Student: A histidine sits on a strand of our target, a DUF2188 domain-containing protein from Paenibacillus, facing a 74-residue minibinder.

The target sequence is: MEDERKHNIHITPGEDGGWDIQGSGGRKLSHHRTKEEAGHAGRAEAKKAHTELKIHNKDGRISESVSYGNDPFPPKG

The starting binder is: MSRRRLRRIADRAFRYVRRGDARGFFRHLRRNGVRSRRDLRALTRALVARARRRGSTTLRTTIYIYIMDYFNQN

The two are predicted to dock like this:
């Protein structure tokens, strides 16, 4: 089983509007009406999981990455 | 990697993305030795092109999630 620490938390545009918080393998954790609300929830999830938060644009591209982990991705080589 | 090899890898990887099968996606990439940033970049572009042709932002976000999860494991 892969370590839970090796996944990121993603904030992604919702299909019908709004913003989703997604975890390992894209599992949807929550949905929020505004990017601000999603930002708050996403940061809380990433802090709880000690991992990185990846924030996506409305076109799906990743625009921002914030680390809340003890171990930067990827592991130092 | 060659264009032909890249196309084969991308076609199958995209099927895993469409199915929502992250583990199958990771296993496929590992089996085919997709490890370098250069290869992952080329694969990401190929996968995103497929999602774009279908007009699917959801598939595009899934591709980025799977690629980043895979990258985190290597």
């Amino acid at each position: 089983m892969e370590d839970e620490r090796k996944h990121n938390i993603h904030i992604t545009p919702g299909e019908d509007g709004g913003w989703d918080i997604q975890g390992s393998g894209g599992r949807k954790l929550s949905h929020h009406r505004t990017k601000e609300e999603a930002g708050h929830a996403g940061r809380a999830e990433a802090k709880k999981a000690h991992t990185e938060l990846k924030i996506h644009n409305k076109d799906g591209r990743i625009s921002e990455s914030v680390s809340y982990g003890n171990d930067p991705f990827p592991p130092k080589g | 990697m060659s264009r032909r090899r890249l196309r084969r890898i991308a076609d199958r990887a995209f099927r895993y993305v469409r199915r929502g099968d992250a583990r199958g996606f990771f296993r496929h990439l590992r089996r085919n030795g997709v490890r370098s940033r250069r290869d992952l970049r080329a694969l990401t572009r190929a996968l995103v092109a497929r999602a774009r042709r279908r007009g699917s932002t959801t598939l595009r976000t899934t591709i980025y999630i799977y690629i980043m999860d895979y990258f985190n494991q290597n």

How do they meet?

Tutor: The binder's fourth helix lies across that histidine, H10, and the neighbouring strands and loops. Every structure and outcome here is computed, and none is measured. Each design is compared with the baseline, the best so far.

Student: How does F71Q compare with the starting baseline?

Tutor: It falls short in predicted affinity. Binder F71 packs against target F73 and P74, while the glutamine design has no reliable pose. Losing that hydrophobic contact may be the cause.

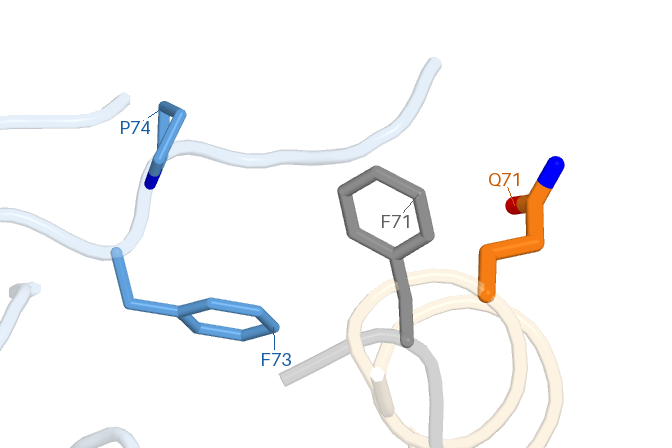
F71Q near target F73 and P74, with the old side chain gray, the new one orange and target residues blue. Here and below, any dashes link polar atoms that lie close in one sampled model; the text follows the consensus of the predictions, so the two can differ.

Student: Does I65R improve recognition?

Tutor: No, predicted recognition worsens. Binder I65 rests on target H10, Q22 and G26. Arginine leaves the placement uncertain, perhaps being too long and charged for that spot.

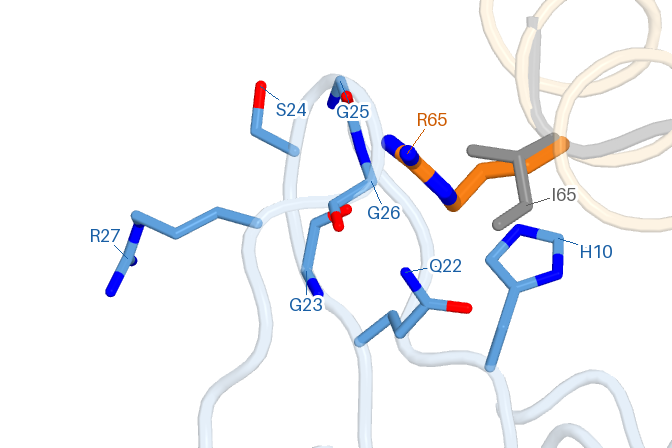
I65R overlaid on the baseline pose, near target H10, Q22 and G26.

Student: Does R60S weaken the binder?

Tutor: No, predicted binding is about unchanged. Binder R60 hydrogen-bonds to the target's D59 backbone but lies against the like-charged target R61. Serine only grazes D59, so lost contact and relieved repulsion may cancel.

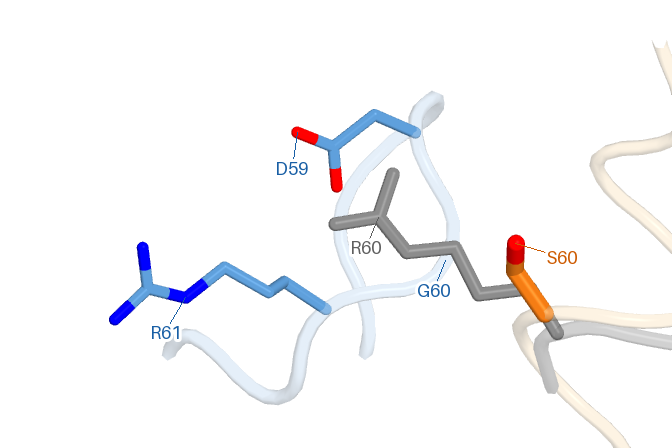
R60S beside target D59, G60 and R61.

Student: Does R60T bind more tightly than the baseline?

Tutor: Yes, it is predicted to, and it becomes the baseline. Threonine also gives up the hydrogen bond and the repulsion, but it packs on target G60, plausibly helped by its methyl group.

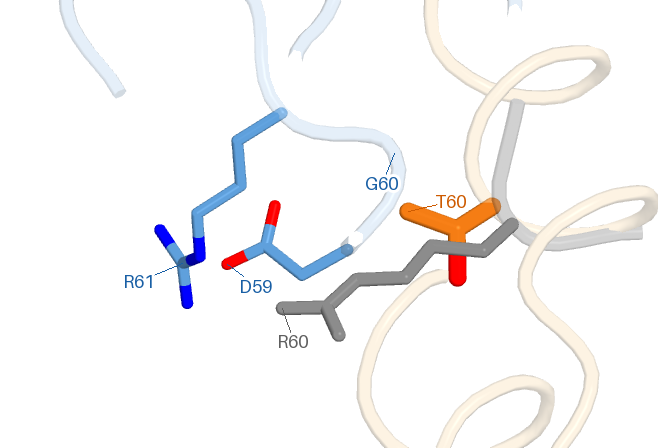
R60T beside target D59, G60 and R61.

Student: Would Y64H mature affinity?

Tutor: No, computed affinity stays flat, so tyrosine remains. The ring trades contact with target R61 for H56 and I62, apparently an even exchange.

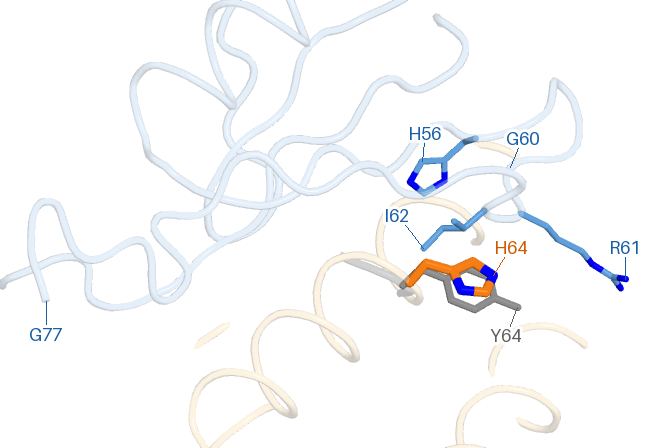
Y64H among target H56, R61 and I62.

Student: Give me a call on I65N: keep, cut or indifferent?

Tutor: Cut; predicted binding worsens sharply. Isoleucine's packing on target H10, Q22 and G26 gives way to an unresolved pose. A small polar amide probably cannot replace that hydrocarbon surface.

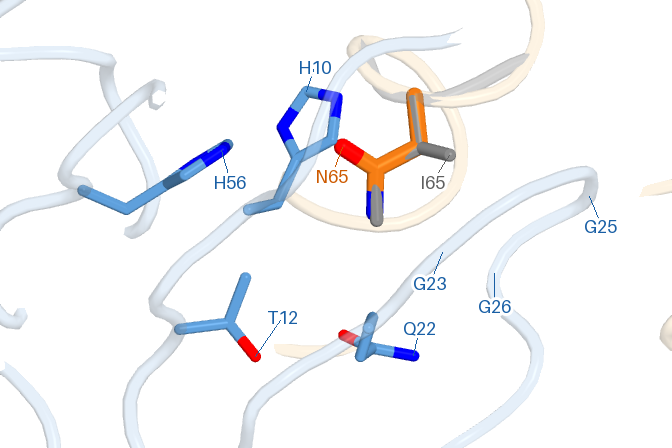
I65N overlaid on the baseline pose, near target H10, Q22 and G26.

Student: How does D69Y measure up?

Tutor: It falls far short in the predictions. Binder D69 hydrogen-bonds to the backbone of target G25, and with tyrosine no dependable pose emerges. The ring may be too bulky for that turn.

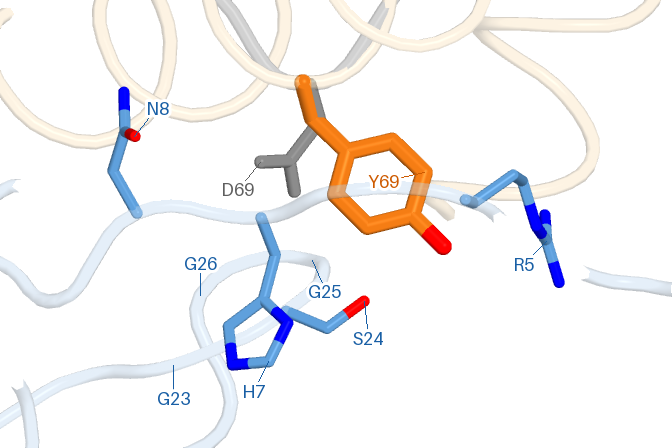
D69Y overlaid on the baseline pose, near target S24, G25 and G26.

Student: Does T61Q improve recognition?

Tutor: No, modelled recognition is much worse. Binder T61 nestles against target T12, P13, H56 and G60. Glutamine yields no trustworthy placement, suggesting that a long polar side chain fits poorly there.

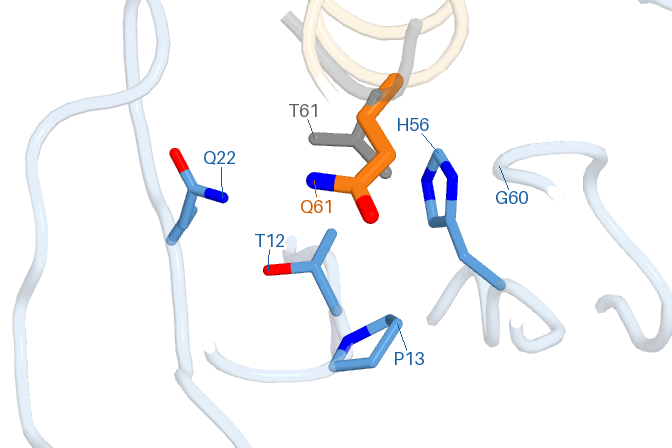
T61Q near target T12, P13, H56 and G60.

Student: Does D69S weaken the binder?

Tutor: Yes, it is predicted to be weaker. Serine brushes target S24 and G25 without aspartate's backbone hydrogen bond. Since a smaller and a larger residue both lose, that bond probably matters.

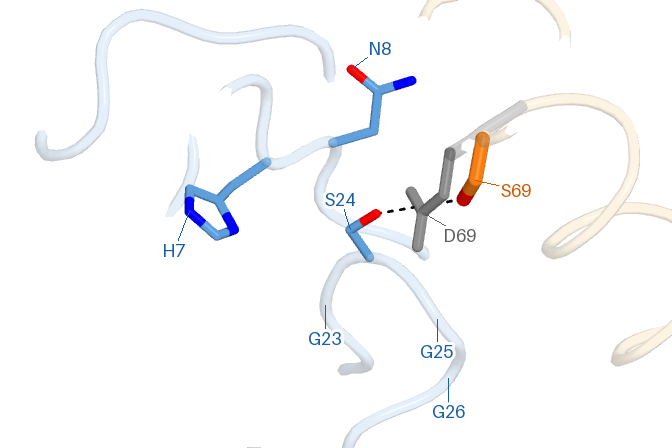
D69S near target S24 and G25.

Student: Does T61I bind more tightly?

Tutor: Yes, predicted binding is tighter, and the baseline is now R60T+T61I. Isoleucine retains packing on target T12, P13 and G60, though not H56. It is branched like threonine but nonpolar, which probably suits the proline ring.

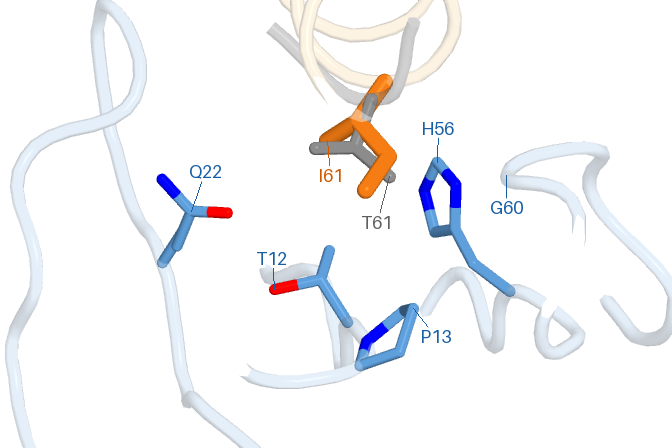
T61I near target T12, P13, H56 and G60.

Student: Would N72K mature affinity?

Tutor: Yes, predicted affinity rises greatly, so it joins the baseline. The asparagine hydrogen-bonds to target N8, whereas lysine lies along target K6, H7 and N8. Binder Q73 also gains a hydrogen bond to the target's K6 backbone, and binder M68 gains contact with target H10 while leaving K54. Lysine's reach may seat this end of the helix better.

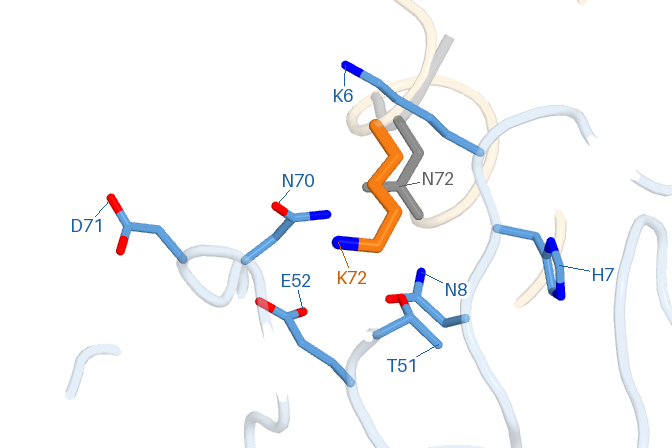
N72K beside target K6, H7 and N8.

Student: What is your call on I65L?

Tutor: Cut; computed binding drops steeply. Isoleucine here covers target H10, Q22, G25 and G26, and even its isomer has no convincing pose. With arginine and asparagine also losing, the requirement seems to be isoleucine's shape as well as its hydrophobicity.

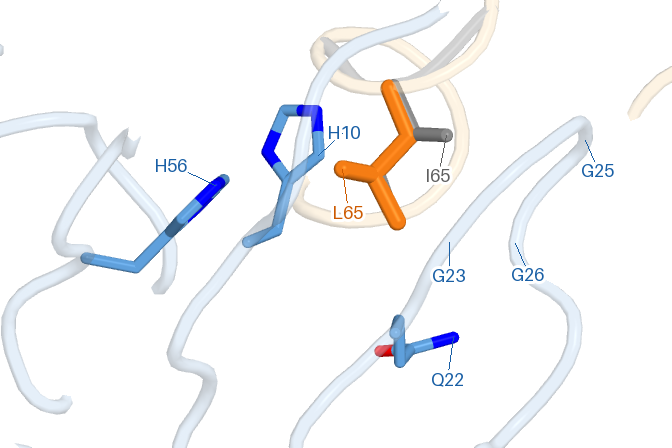
I65L overlaid on the baseline pose, near target H10, Q22, G25 and G26.

Student: How does F71Y compare?

Tutor: It closely matches the baseline in predicted affinity and is not adopted. Neither ring holds a steady contact with the target, so the packing seen for binder F71 at the start does not persist.

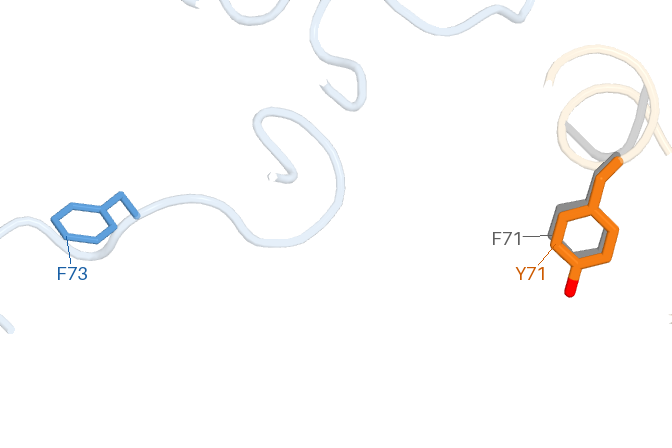
F71Y with target F73.

Student: Does A22L improve recognition?

Tutor: No, predicted recognition is about the same, and alanine stays. Either residue, on the binder's second helix, only skims target G25. Elsewhere, binder R52 gains target R61, binder Y66 loses target G25, and binder M68 swaps target H10 for K54, with no evident net benefit.

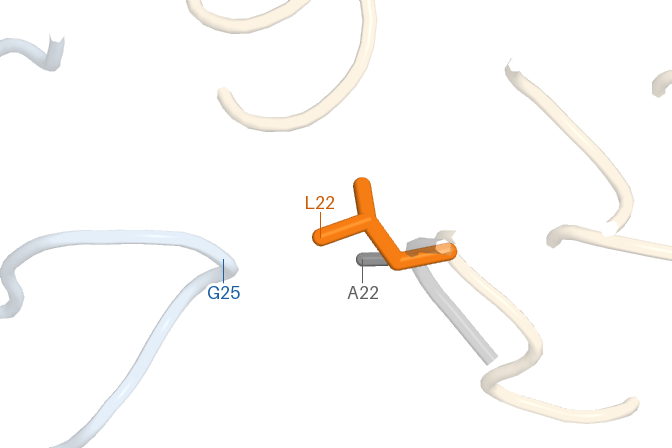
A22L near target G25.

Student: Does T60S weaken the binder?

Tutor: No, predicted binding barely moves, and threonine stays. Serine loses the packing on target G60, but binder Y64 picks it up, perhaps compensating. Threonine's advantage over serine is therefore doubtful in this setting.

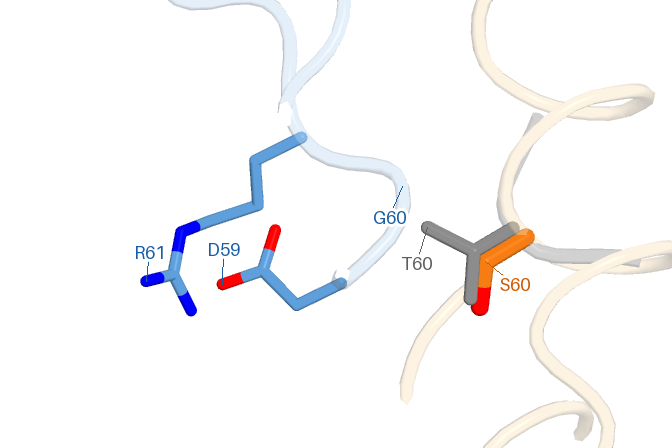
T60S beside target D59, G60 and R61.

Student: Does M68D bind more tightly?

Tutor: Yes, it is predicted to, and it enters the baseline. Methionine packs on target H10 and I62. Aspartate hydrogen-bonds to target N8 and H10, packs on H10 and K54, and forms a salt bridge with K54, while binder Y64 gains target G60. This polar, positively charged patch seems well matched to a carboxylate.

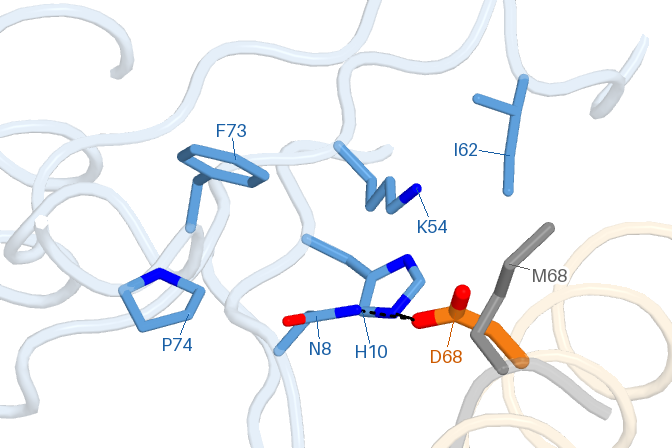
M68D among target N8, H10, K54 and I62.

Student: Would D68N mature affinity?

Tutor: No, it severely erodes predicted affinity, so aspartate stays. Asparagine has a backbone hydrogen bond with target N8 and touches I62, but loses the H10 bond and the K54 salt bridge. Binder D69 now bonds to target N8 and H10, and binder A22 packs on target G25, without making up the loss. The side chains are similar in size, which points to the negative charge.

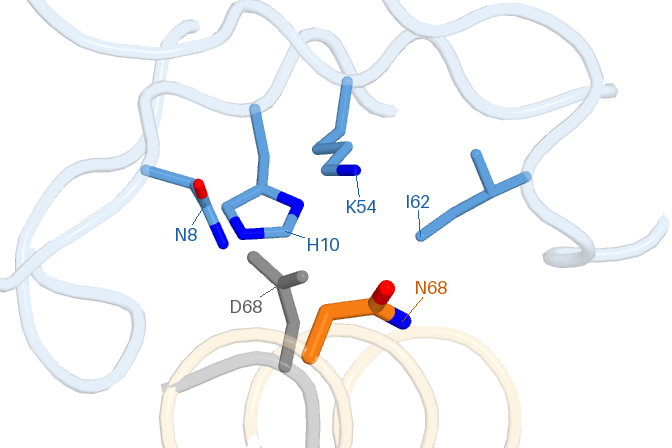
D68N among target N8, H10, K54 and I62.

Student: Which design is best overall?

Tutor: R60T+T61I+M68D+N72K, which is predicted to bind far better than the start and has a confidently modelled interface.

Its sequence is: MSRRRLRRIADRAFRYVRRGDARGFFRHLRRNGVRSRRDLRALTRALVARARRRGSTTLTITIYIYIDDYFKQN

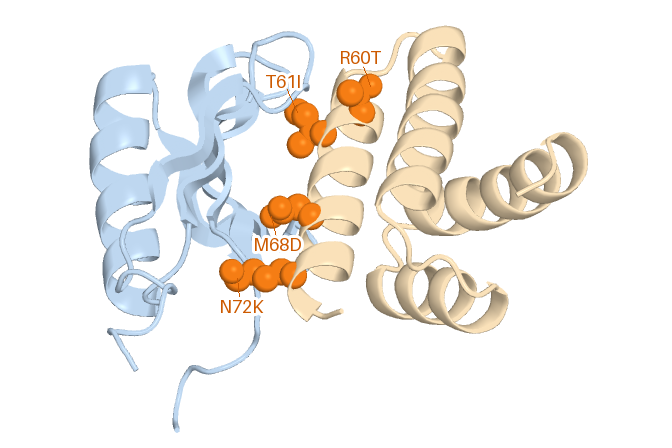
The final complex, with the target pale blue, the binder pale orange and side chains that differ from the start as orange spheres.

Student: What does this target want from a binder?

Tutor: The predictions favor a helix with branched nonpolar residues at one end of its contact face and charged ones at the other. Binder I61 covers target T12, P13 and G60, and binder I65 fits against target H10, Q22 and G26. Binder D68 engages target N8, H10 and K54, binder D69 bonds to the target's G25 backbone, and binder K72 reaches target K6 and N8.

At the margins, binder position 60 does well with a small hydroxyl-bearing residue, 64 accepts tyrosine or histidine, 71 phenylalanine or tyrosine, and 22 alanine or leucine. The predictions argue against glutamine at binder 61 or 71, arginine, asparagine or even leucine at 65, a neutral amide at 68, and serine or tyrosine at 69.